Client: The target is the DNA-binding phage zinc finger domain-containing protein from unclassified Caudoviricetes, and the binder is a 93-residue minibinder.
Target sequence: MDADPGLLARNDQLEKELADLRGKFFEALKFVRLGALGATCDSCGAKPSKHCYGNGPMWPPHRGRHEKALKELDELLAEAADVV
Starting binder sequence: MWRMMRRMARMIVKLAKKGDLKLAERLEERLLAVFIDAGMELAGNYSKRAFRLGRKLRRKLDRALEEAKTEPDEDKAVNRMMRLGRRFIRKLQ

The two are predicted to dock like this:
Amino acid sequence: MDADPGLLARNDQLEKELADLRGKFFEALKFVRLGALGATCDSCGAKPSKHCYGNGPMWPPHRGRHEKALKELDELLAEAADVV
Amino acid sequence: MWRMMRRMARMIVKLAKKGDLKLAERLEERLLAVFIDAGMELAGNYSKRAFRLGRKLRRKLDRALEEAKTEPDEDKAVNRMMRLGRRFIRKLQ
Repeated sequence: MDADPGLLARNDQLEKELADLRGKFFEALKFVRLGALGATCDSCGAKPSKHCYGNGPMWPPHRGRHEKALKELDELLAEAADVV
Repeated sequence: MWRMMRRMARMIVKLAKKGDLKLAERLEERLLAVFIDAGMELAGNYSKRAFRLGRKLRRKLDRALEEAKTEPDEDKAVNRMMRLGRRFIRKLQ
């Protein structure tokens, strides 16, 4: 059976909403620094889900780790959107 | 914050059902990091307990991802992952 025009329009709208939410999520992460632990730290080498290390274990993570994590997350979400 | 985590969980579930498990697992790792980050923010300082419980959460999320592959109710699979994150954060309060 051919696709219902109303269903096609709804599908297009849902795809636009998903893309918009991805963008808003990425911007919110930039301001809150949430998810920094998703990246390997360039300053101390701490691997994903591991704390940064300076003069002992530390919090918050080294500066820049959250920006790297957000960039990688944005790339990952874009790749995911292509699959779904 | 919880709304954003839920959006990530829904994407993980969709990827798992489509069979792109490498991408689903990569996004799962990021969701885990977000849950641990949230727990550390509540602690206000370094918390060894948050990272210890985070390793347990990883195993529970792995199980939830496996279950999501065959769960016909997308919301149920998403709720399962979110419940794990909420419980984790509650344990750190």
The structures and binding changes we discuss are a computational model's predictions, not observations. Does the double mutation R26S and I36L improve binding to the target?

Consultant: No, it's predicted to be roughly neutral, so the starting design stays the incumbent. Both residues are on the binder's helix 2. R26 lies against the target's L76 and forms a salt bridge with its E79; S26 still reaches L76, but is too short and uncharged to keep the salt bridge. I36 rests on the target's L37, and L36 keeps that contact and adds S49. Perhaps the small gain offsets the lost charge pair, but the mutations come together, so that is only an inference.

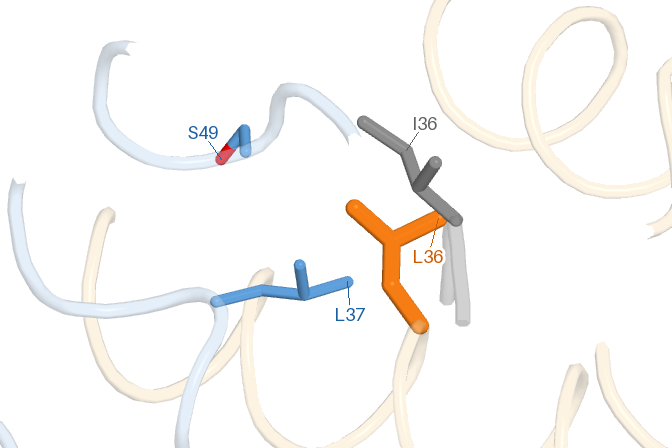
Close-up of I36L, with the old side chain in gray, the new one in orange and the target's L37 and S49 in blue. Here and below, any dashes link polar atoms that lie close in one sampled model; the text goes by what most predictions agree on, which may be fewer bonds.

Client: Would L27A with Y46N be a gain or a loss for binding to the target?

Consultant: A loss, by the model's prediction, and the incumbent stays. L27, on helix 2, sits against the target's L76 and L77; A27 only grazes L76. Y46, in the loop before helix 3, covers the target's H51 and P57, and N46 holds no steady contact at all. Both mutations replace a large, mostly nonpolar side chain with a smaller or more polar one, which probably leaves greasy target surface uncovered. The model can't say which costs more.

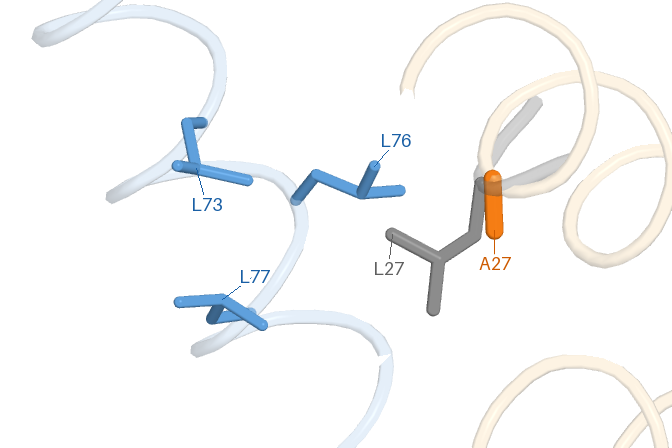
Close-up of L27A, with the target's L73, L76 and L77.

Client: Consider E29W and I36N together. Do they raise, lower, or preserve binding to the target?

Consultant: They preserve it, as far as the model can tell, and the incumbent is unchanged. E29, on helix 2, only brushes the target's P48 and S49, and the much larger W29 does no better, touching S49 alone. At position 36, polar N36 loses most of the isoleucine's contact with the target's L37. Elsewhere the binder's L23 picks up V83, E41 forms a hydrogen bond with W59, and Y46 reaches M58. Those gains may make up for the weaker contact at 36.

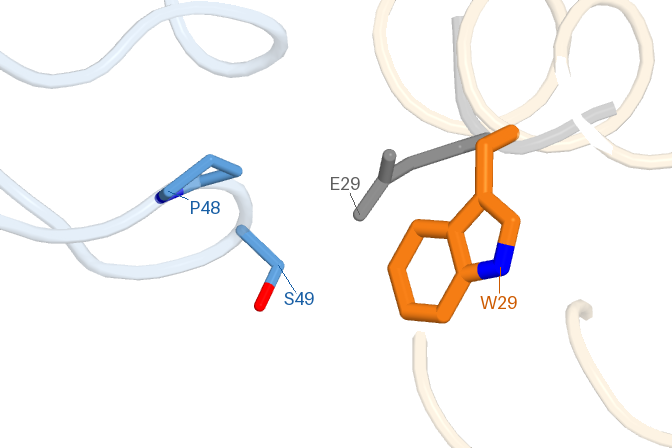
Close-up of E29W, with the target's P48 and S49.

Client: My colleague thinks the V34E, N45H mutant binds the target more poorly than the incumbent. Is that true?

Consultant: No, binding is predicted to be comparable, though not better, so the incumbent stays. V34, on helix 2, rests on the target's L34. E34 gives that up and merely skims G35 and L73, as one might expect of a charged side chain beside leucines. N45, in the loop, grazes the target's W59, and H45 does the same. The binder's R30 also loses its salt bridge with the target's E72, while E41 gains contact with L34. On those contacts I'd expect some loss, and they don't explain why none is predicted.

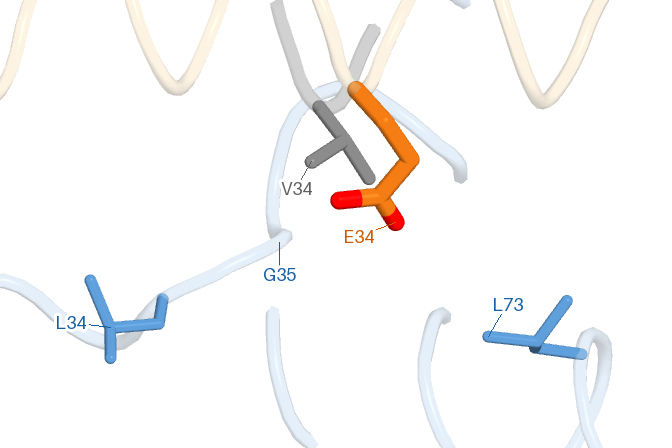
Close-up of V34E, with the target's L34, G35 and L73.

Client: What happens to affinity for the target when M4Y and D37M are introduced into the binder?

Consultant: Affinity is predicted to fall, and the incumbent stays. M4, on helix 1, sits on the target's F25; Y4 moves to F31 instead. D37, on helix 2, touches L34, G35, L37 and W59, and its side chain hydrogen-bonds to the target's backbone at G35, A36 and L37. M37 touches plenty of the target, including R33 and P61, but it can't make those hydrogen bonds. Their loss is a likely reason for the drop, although M4Y may contribute.

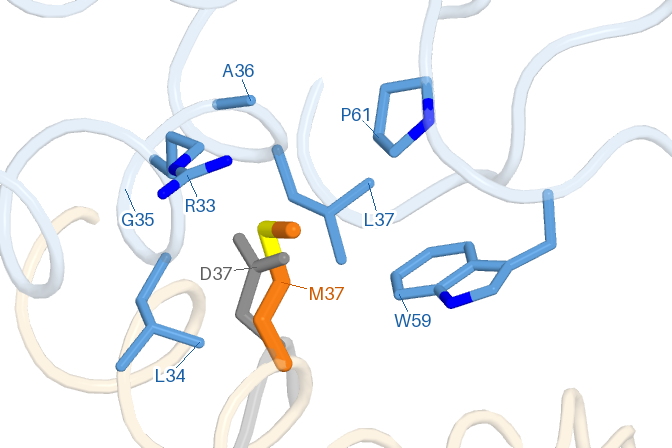
Close-up of D37M, with the target's R33, L34, G35, A36, L37, W59 and P61.

Client: Does E41D plus F51V improve binding to the target?

Consultant: No, the model calls it about even, and the incumbent holds. E41, near the end of helix 2, lies against the target's W59; D41 swaps that for a salt bridge with the target's K30. F51, on helix 3, covers L37, S49, K50 and H51, whereas the smaller V51 barely reaches H51. The new charge pair may compensate for the lost aromatic surface, but neither mutation is tested alone.

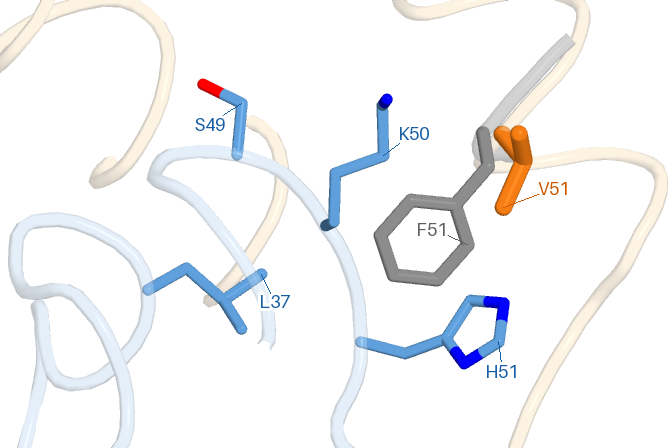
Close-up of F51V, with the target's L37, S49, K50 and H51.

Client: Would K18Q and R30K be a gain or a loss?

Consultant: Neither one, according to the prediction, so the incumbent stays. K18, on helix 1, lies along the target's V84; Q18 instead hydrogen-bonds to the backbone of V83. R30, on helix 2, has a salt bridge with the target's E72, contacts with G38 and L73, and hydrogen bonds to the backbone of G38 and A69. K30 keeps all of that except the bond to A69, and adds L76. Lysine is also long and positively charged, which plausibly explains why so little changes.

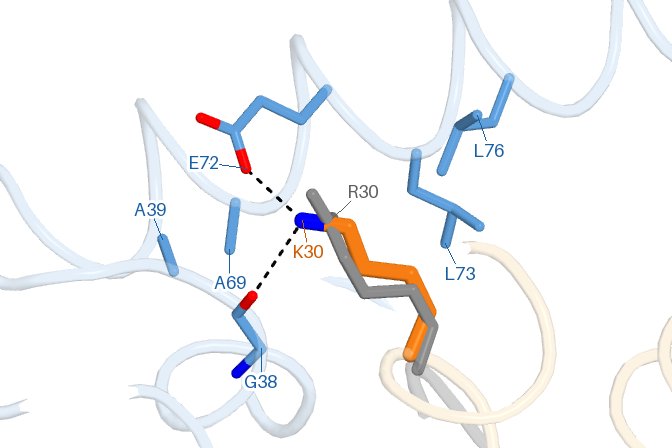
Close-up of R30K, with the target's G38, A39, A69, E72, L73 and L76.

Client: Consider D20M with L27V. Is binding raised, lowered, or preserved?

Consultant: Preserved, on the model's estimate, and the incumbent is still the starting design. D20, in the loop between helices 1 and 2, touches the target's V83, and M20 touches it less. V27 keeps the leucine's contact with L76 but gives up L77. The binder's L15 also loses A80 and V83. The contacts mostly shrink, so they don't account for the even result. At most, V27 suggests that a shorter greasy side chain can be tolerated there.

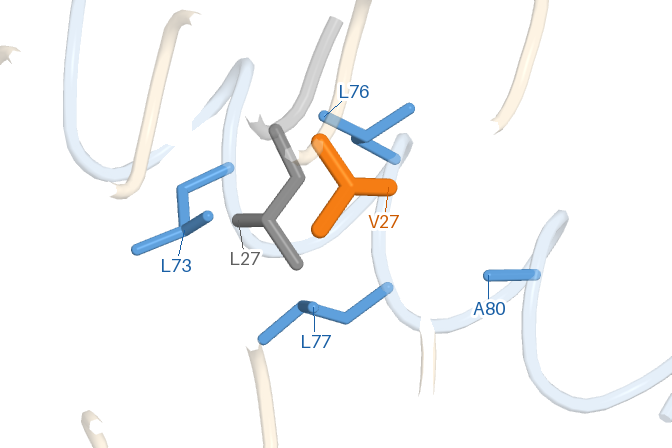
Close-up of L27V, with the target's L73, L76, L77 and A80.

Client: Is my colleague right that the L23H, D37M mutant binds the target more poorly than the incumbent?

Consultant: Yes, your colleague is right, if the prediction holds, and the incumbent stays. In the incumbent, L23, on helix 2, sits against the target's L76, E79 and A80, and D37 makes its three hydrogen bonds to the target's backbone. The model can't settle on how this mutant docks, so there are no new contacts to read. Histidine is more polar than leucine, and methionine again can't replace the aspartate's hydrogen bonds. Either change could plausibly hurt.

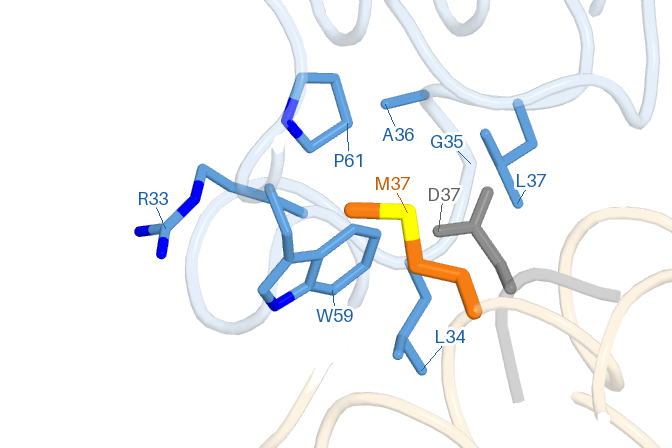
Close-up of D37M, with the target's R33, L34, G35, A36, L37, W59 and P61.

Client: And D37V with A38Y: what happens to affinity?

Consultant: It is expected to fall, so the incumbent stays. V37 still touches the target's L34, L37 and W59, but it loses G35 and every hydrogen bond to the backbone. Next to it on helix 2, A38 only skims the target's L34, and the far bulkier Y38 does no more than that. The binder's Y46 gains W59 but loses H51. The missing hydrogen bonds are again the likeliest reason, though A38Y isn't cleared.

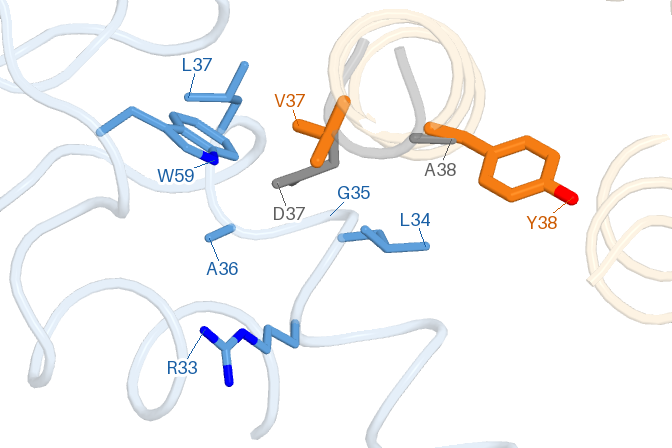
Close-up of D37V and A38Y, with the target's R33, L34, G35, A36, L37 and W59.

Client: Does E41D combined with Y46L improve binding to the target?

Consultant: Yes, the model predicts an improvement, and this double mutant becomes the incumbent. L46 keeps the tyrosine's contacts with the target's H51 and P57 and adds W59, while D41 now only grazes W59. The binder's M8 also picks up L73. A greasy leucine among proline and aromatic side chains is a reasonable explanation. E41D is roughly neutral alongside F51V, which hints at Y46L as the source, but doesn't prove it.

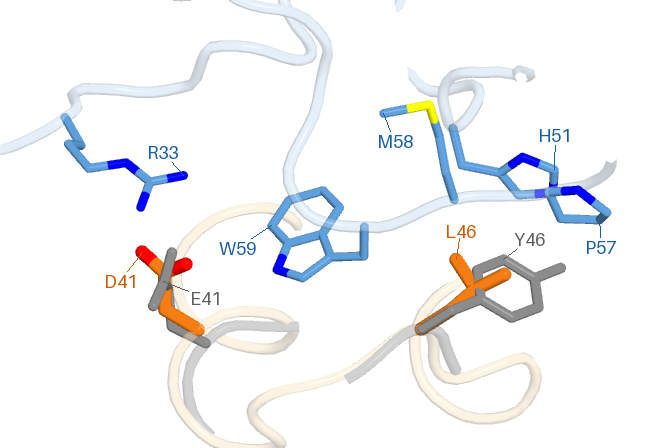
Close-up of Y46L and E41D, with the target's R33, H51, P57, M58 and W59.

Client: On that new incumbent, would R30Q and V34L be a gain or a loss?

Consultant: A gain, and a large one by prediction; the mutant becomes the incumbent. Q30 gives up the arginine's salt bridge with the target's E72, yet keeps G38 and L73, adds L76, and hydrogen-bonds to the backbone of G38. V34 grazes L34 and G35, and the longer L34 also reaches F25, L29 and L73, though lightly. Farther off, the binder's M1 gains F25 and L29, and R3 gains L21. More greasy contact may be the reason, but the credit can't be divided, and these contacts look modest for so large a jump.

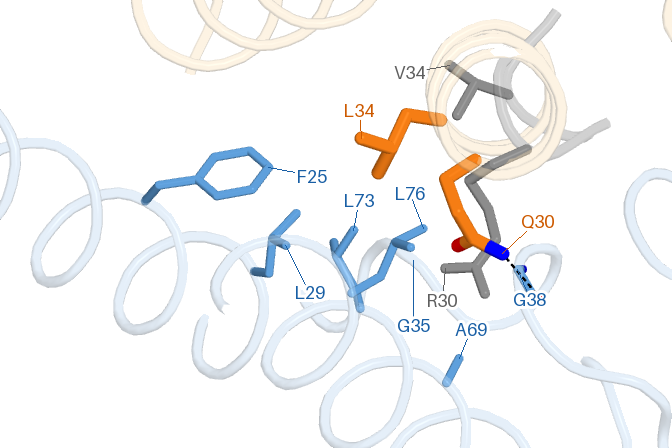
Close-up of R30Q and V34L, with the target's F25, L29, G35, G38, A69, L73 and L76.

Client: Consider A38L and D41N. Do they raise, lower, or preserve binding?

Consultant: They raise it, the model predicts, and this mutant takes over as the incumbent. A38 barely reaches the target's L34, while L38 sits firmly against it. D41 rests on that same L34, and N41 only skims it and V32. The binder's M1 also gains A28. A leucine meeting a leucine probably helps, but D41N could share the credit.

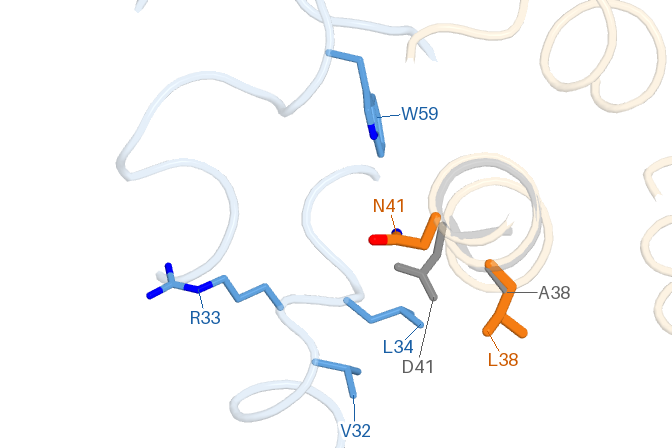
Close-up of D41N and A38L, with the target's V32, R33, L34 and W59.

Client: My colleague expects L15V with A33E to bind more poorly than the incumbent. Your opinion?

Consultant: Your colleague is right, and the predicted loss is large; the incumbent stays. L15, on helix 1, sits against the target's V83 and V84, and A33, on helix 2, against L37. The model finds no reliable placement for the mutant, so its contacts are unknown. Glutamate brings both bulk and charge to a spot where a small alanine meets a leucine, which may be the main trouble, but L15V isn't tested separately.

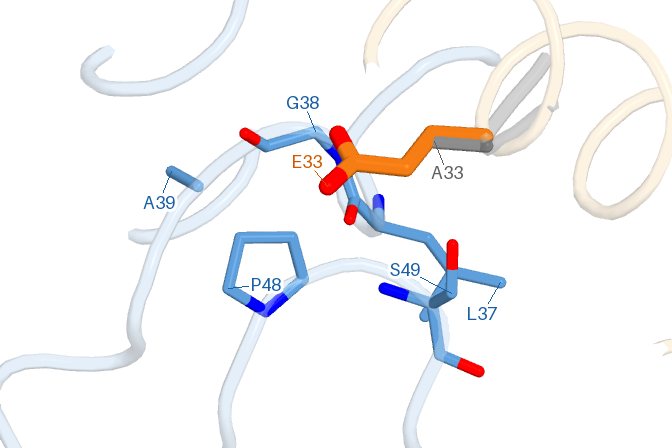
Close-up of A33E, laid onto the earlier design's pose, with the target's L37, G38, A39, P48 and S49.

Client: What happens to affinity when R7I and L34M are introduced?

Consultant: It holds steady in the prediction, and the incumbent is kept. R7, on helix 1, lies on the target's L18; I7 touches L14, E17, L18 and L21. On helix 2, M34 makes firmer contact with the target's L29 and G35 than the leucine does. Against that, the binder's M1 loses A28 and M4 trades L21 for L18. The contacts look richer overall, and they don't explain why nothing is gained.

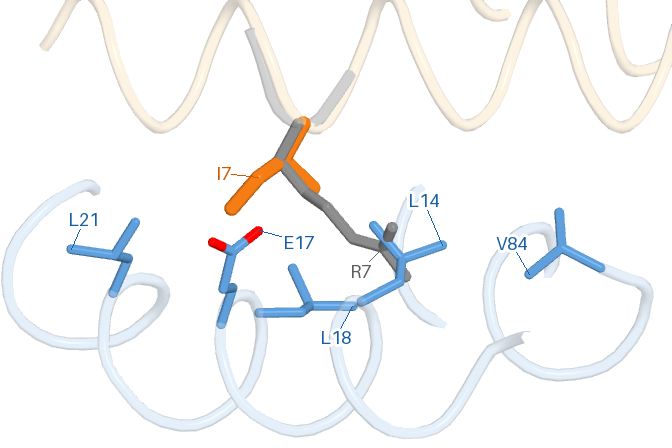
Close-up of R7I, with the target's L14, E17, L18, L21 and V84.

Client: Does L15Q together with Q30N improve binding to the target?

Consultant: No, it's predicted to make binding far worse, and the incumbent stays. L15 covers the target's V83 and V84, while Q30 touches G38, L73 and L76 and hydrogen-bonds to the backbone of G38. Again the model has no dependable pose for the mutant. Polar Q15 suits two valines poorly, and N30 is shorter than the arginine, lysine or glutamine that serve at that position, so either may be to blame.

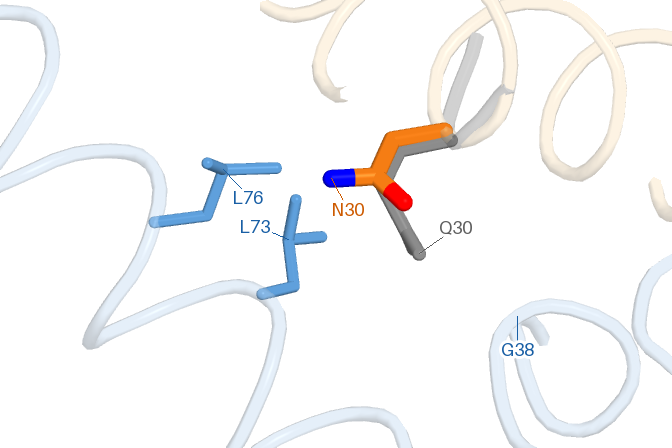
Close-up of Q30N, laid onto the earlier design's pose, with the target's G38, L73 and L76.

Client: Which design comes out best, and what does this target want from a binder?

Consultant: The best is the incumbent carrying R30Q, V34L, A38L, E41N and Y46L relative to the start, and it is predicted to bind far better than the starting design.
Final binder sequence: MWRMMRRMARMIVKLAKKGDLKLAERLEEQLLALFIDLGMNLAGNLSKRAFRLGRKLRRKLDRALEEAKTEPDEDKAVNRMMRLGRRFIRKLQ

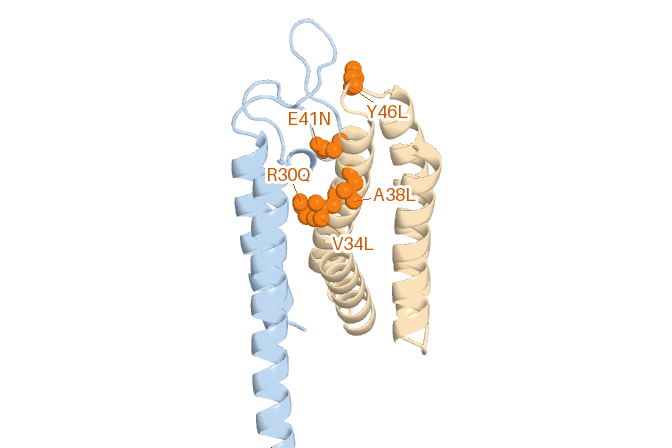
The whole final complex, with the target in pale blue, the binder in pale orange and the side chains that differ from the start as orange spheres.

Client: And the lessons?

Consultant: The predictions favor a mostly greasy helical face with a few well-placed polar groups. Keep D37: its side chain hydrogen-bonds to the target's backbone at G35, A36 and L37, and all three mutants that replace it with methionine or valine are predicted to be worse, though each carries a second mutation.

Keep leucines at 15 and 23, against the target's L76, A80, V83 and V84 region. Both mutants altered at 15 fall far and the one altered at 23 falls too, always with a partner mutation. At 27, leucine or valine seems acceptable, while alanine appears in a losing pair. At 33, stay small and uncharged beside the target's L37.

At 30, use a long side chain that can reach the target's G38 and L73: arginine, lysine and glutamine all serve, and asparagine appears in a steep loss. Leucine at 34 and 38 suits the target's L34 and its neighbors, and leucine at 46 suits H51, P57 and W59. All three come from winning pairs, so their separate shares are unknown. Methionine at 34 looks equivalent, whereas tyrosine at 38 and asparagine at 46 occur in losing pairs.

Positions 36 and 51 look more forgiving, since their mutants come out even. Above all, avoid giving up the hydrogen bonds of D37, or putting charge or polarity where the binder meets the target's leucines and valines, unless a prediction supports it. More contacts alone don't guarantee a gain, as R7I with L34M shows.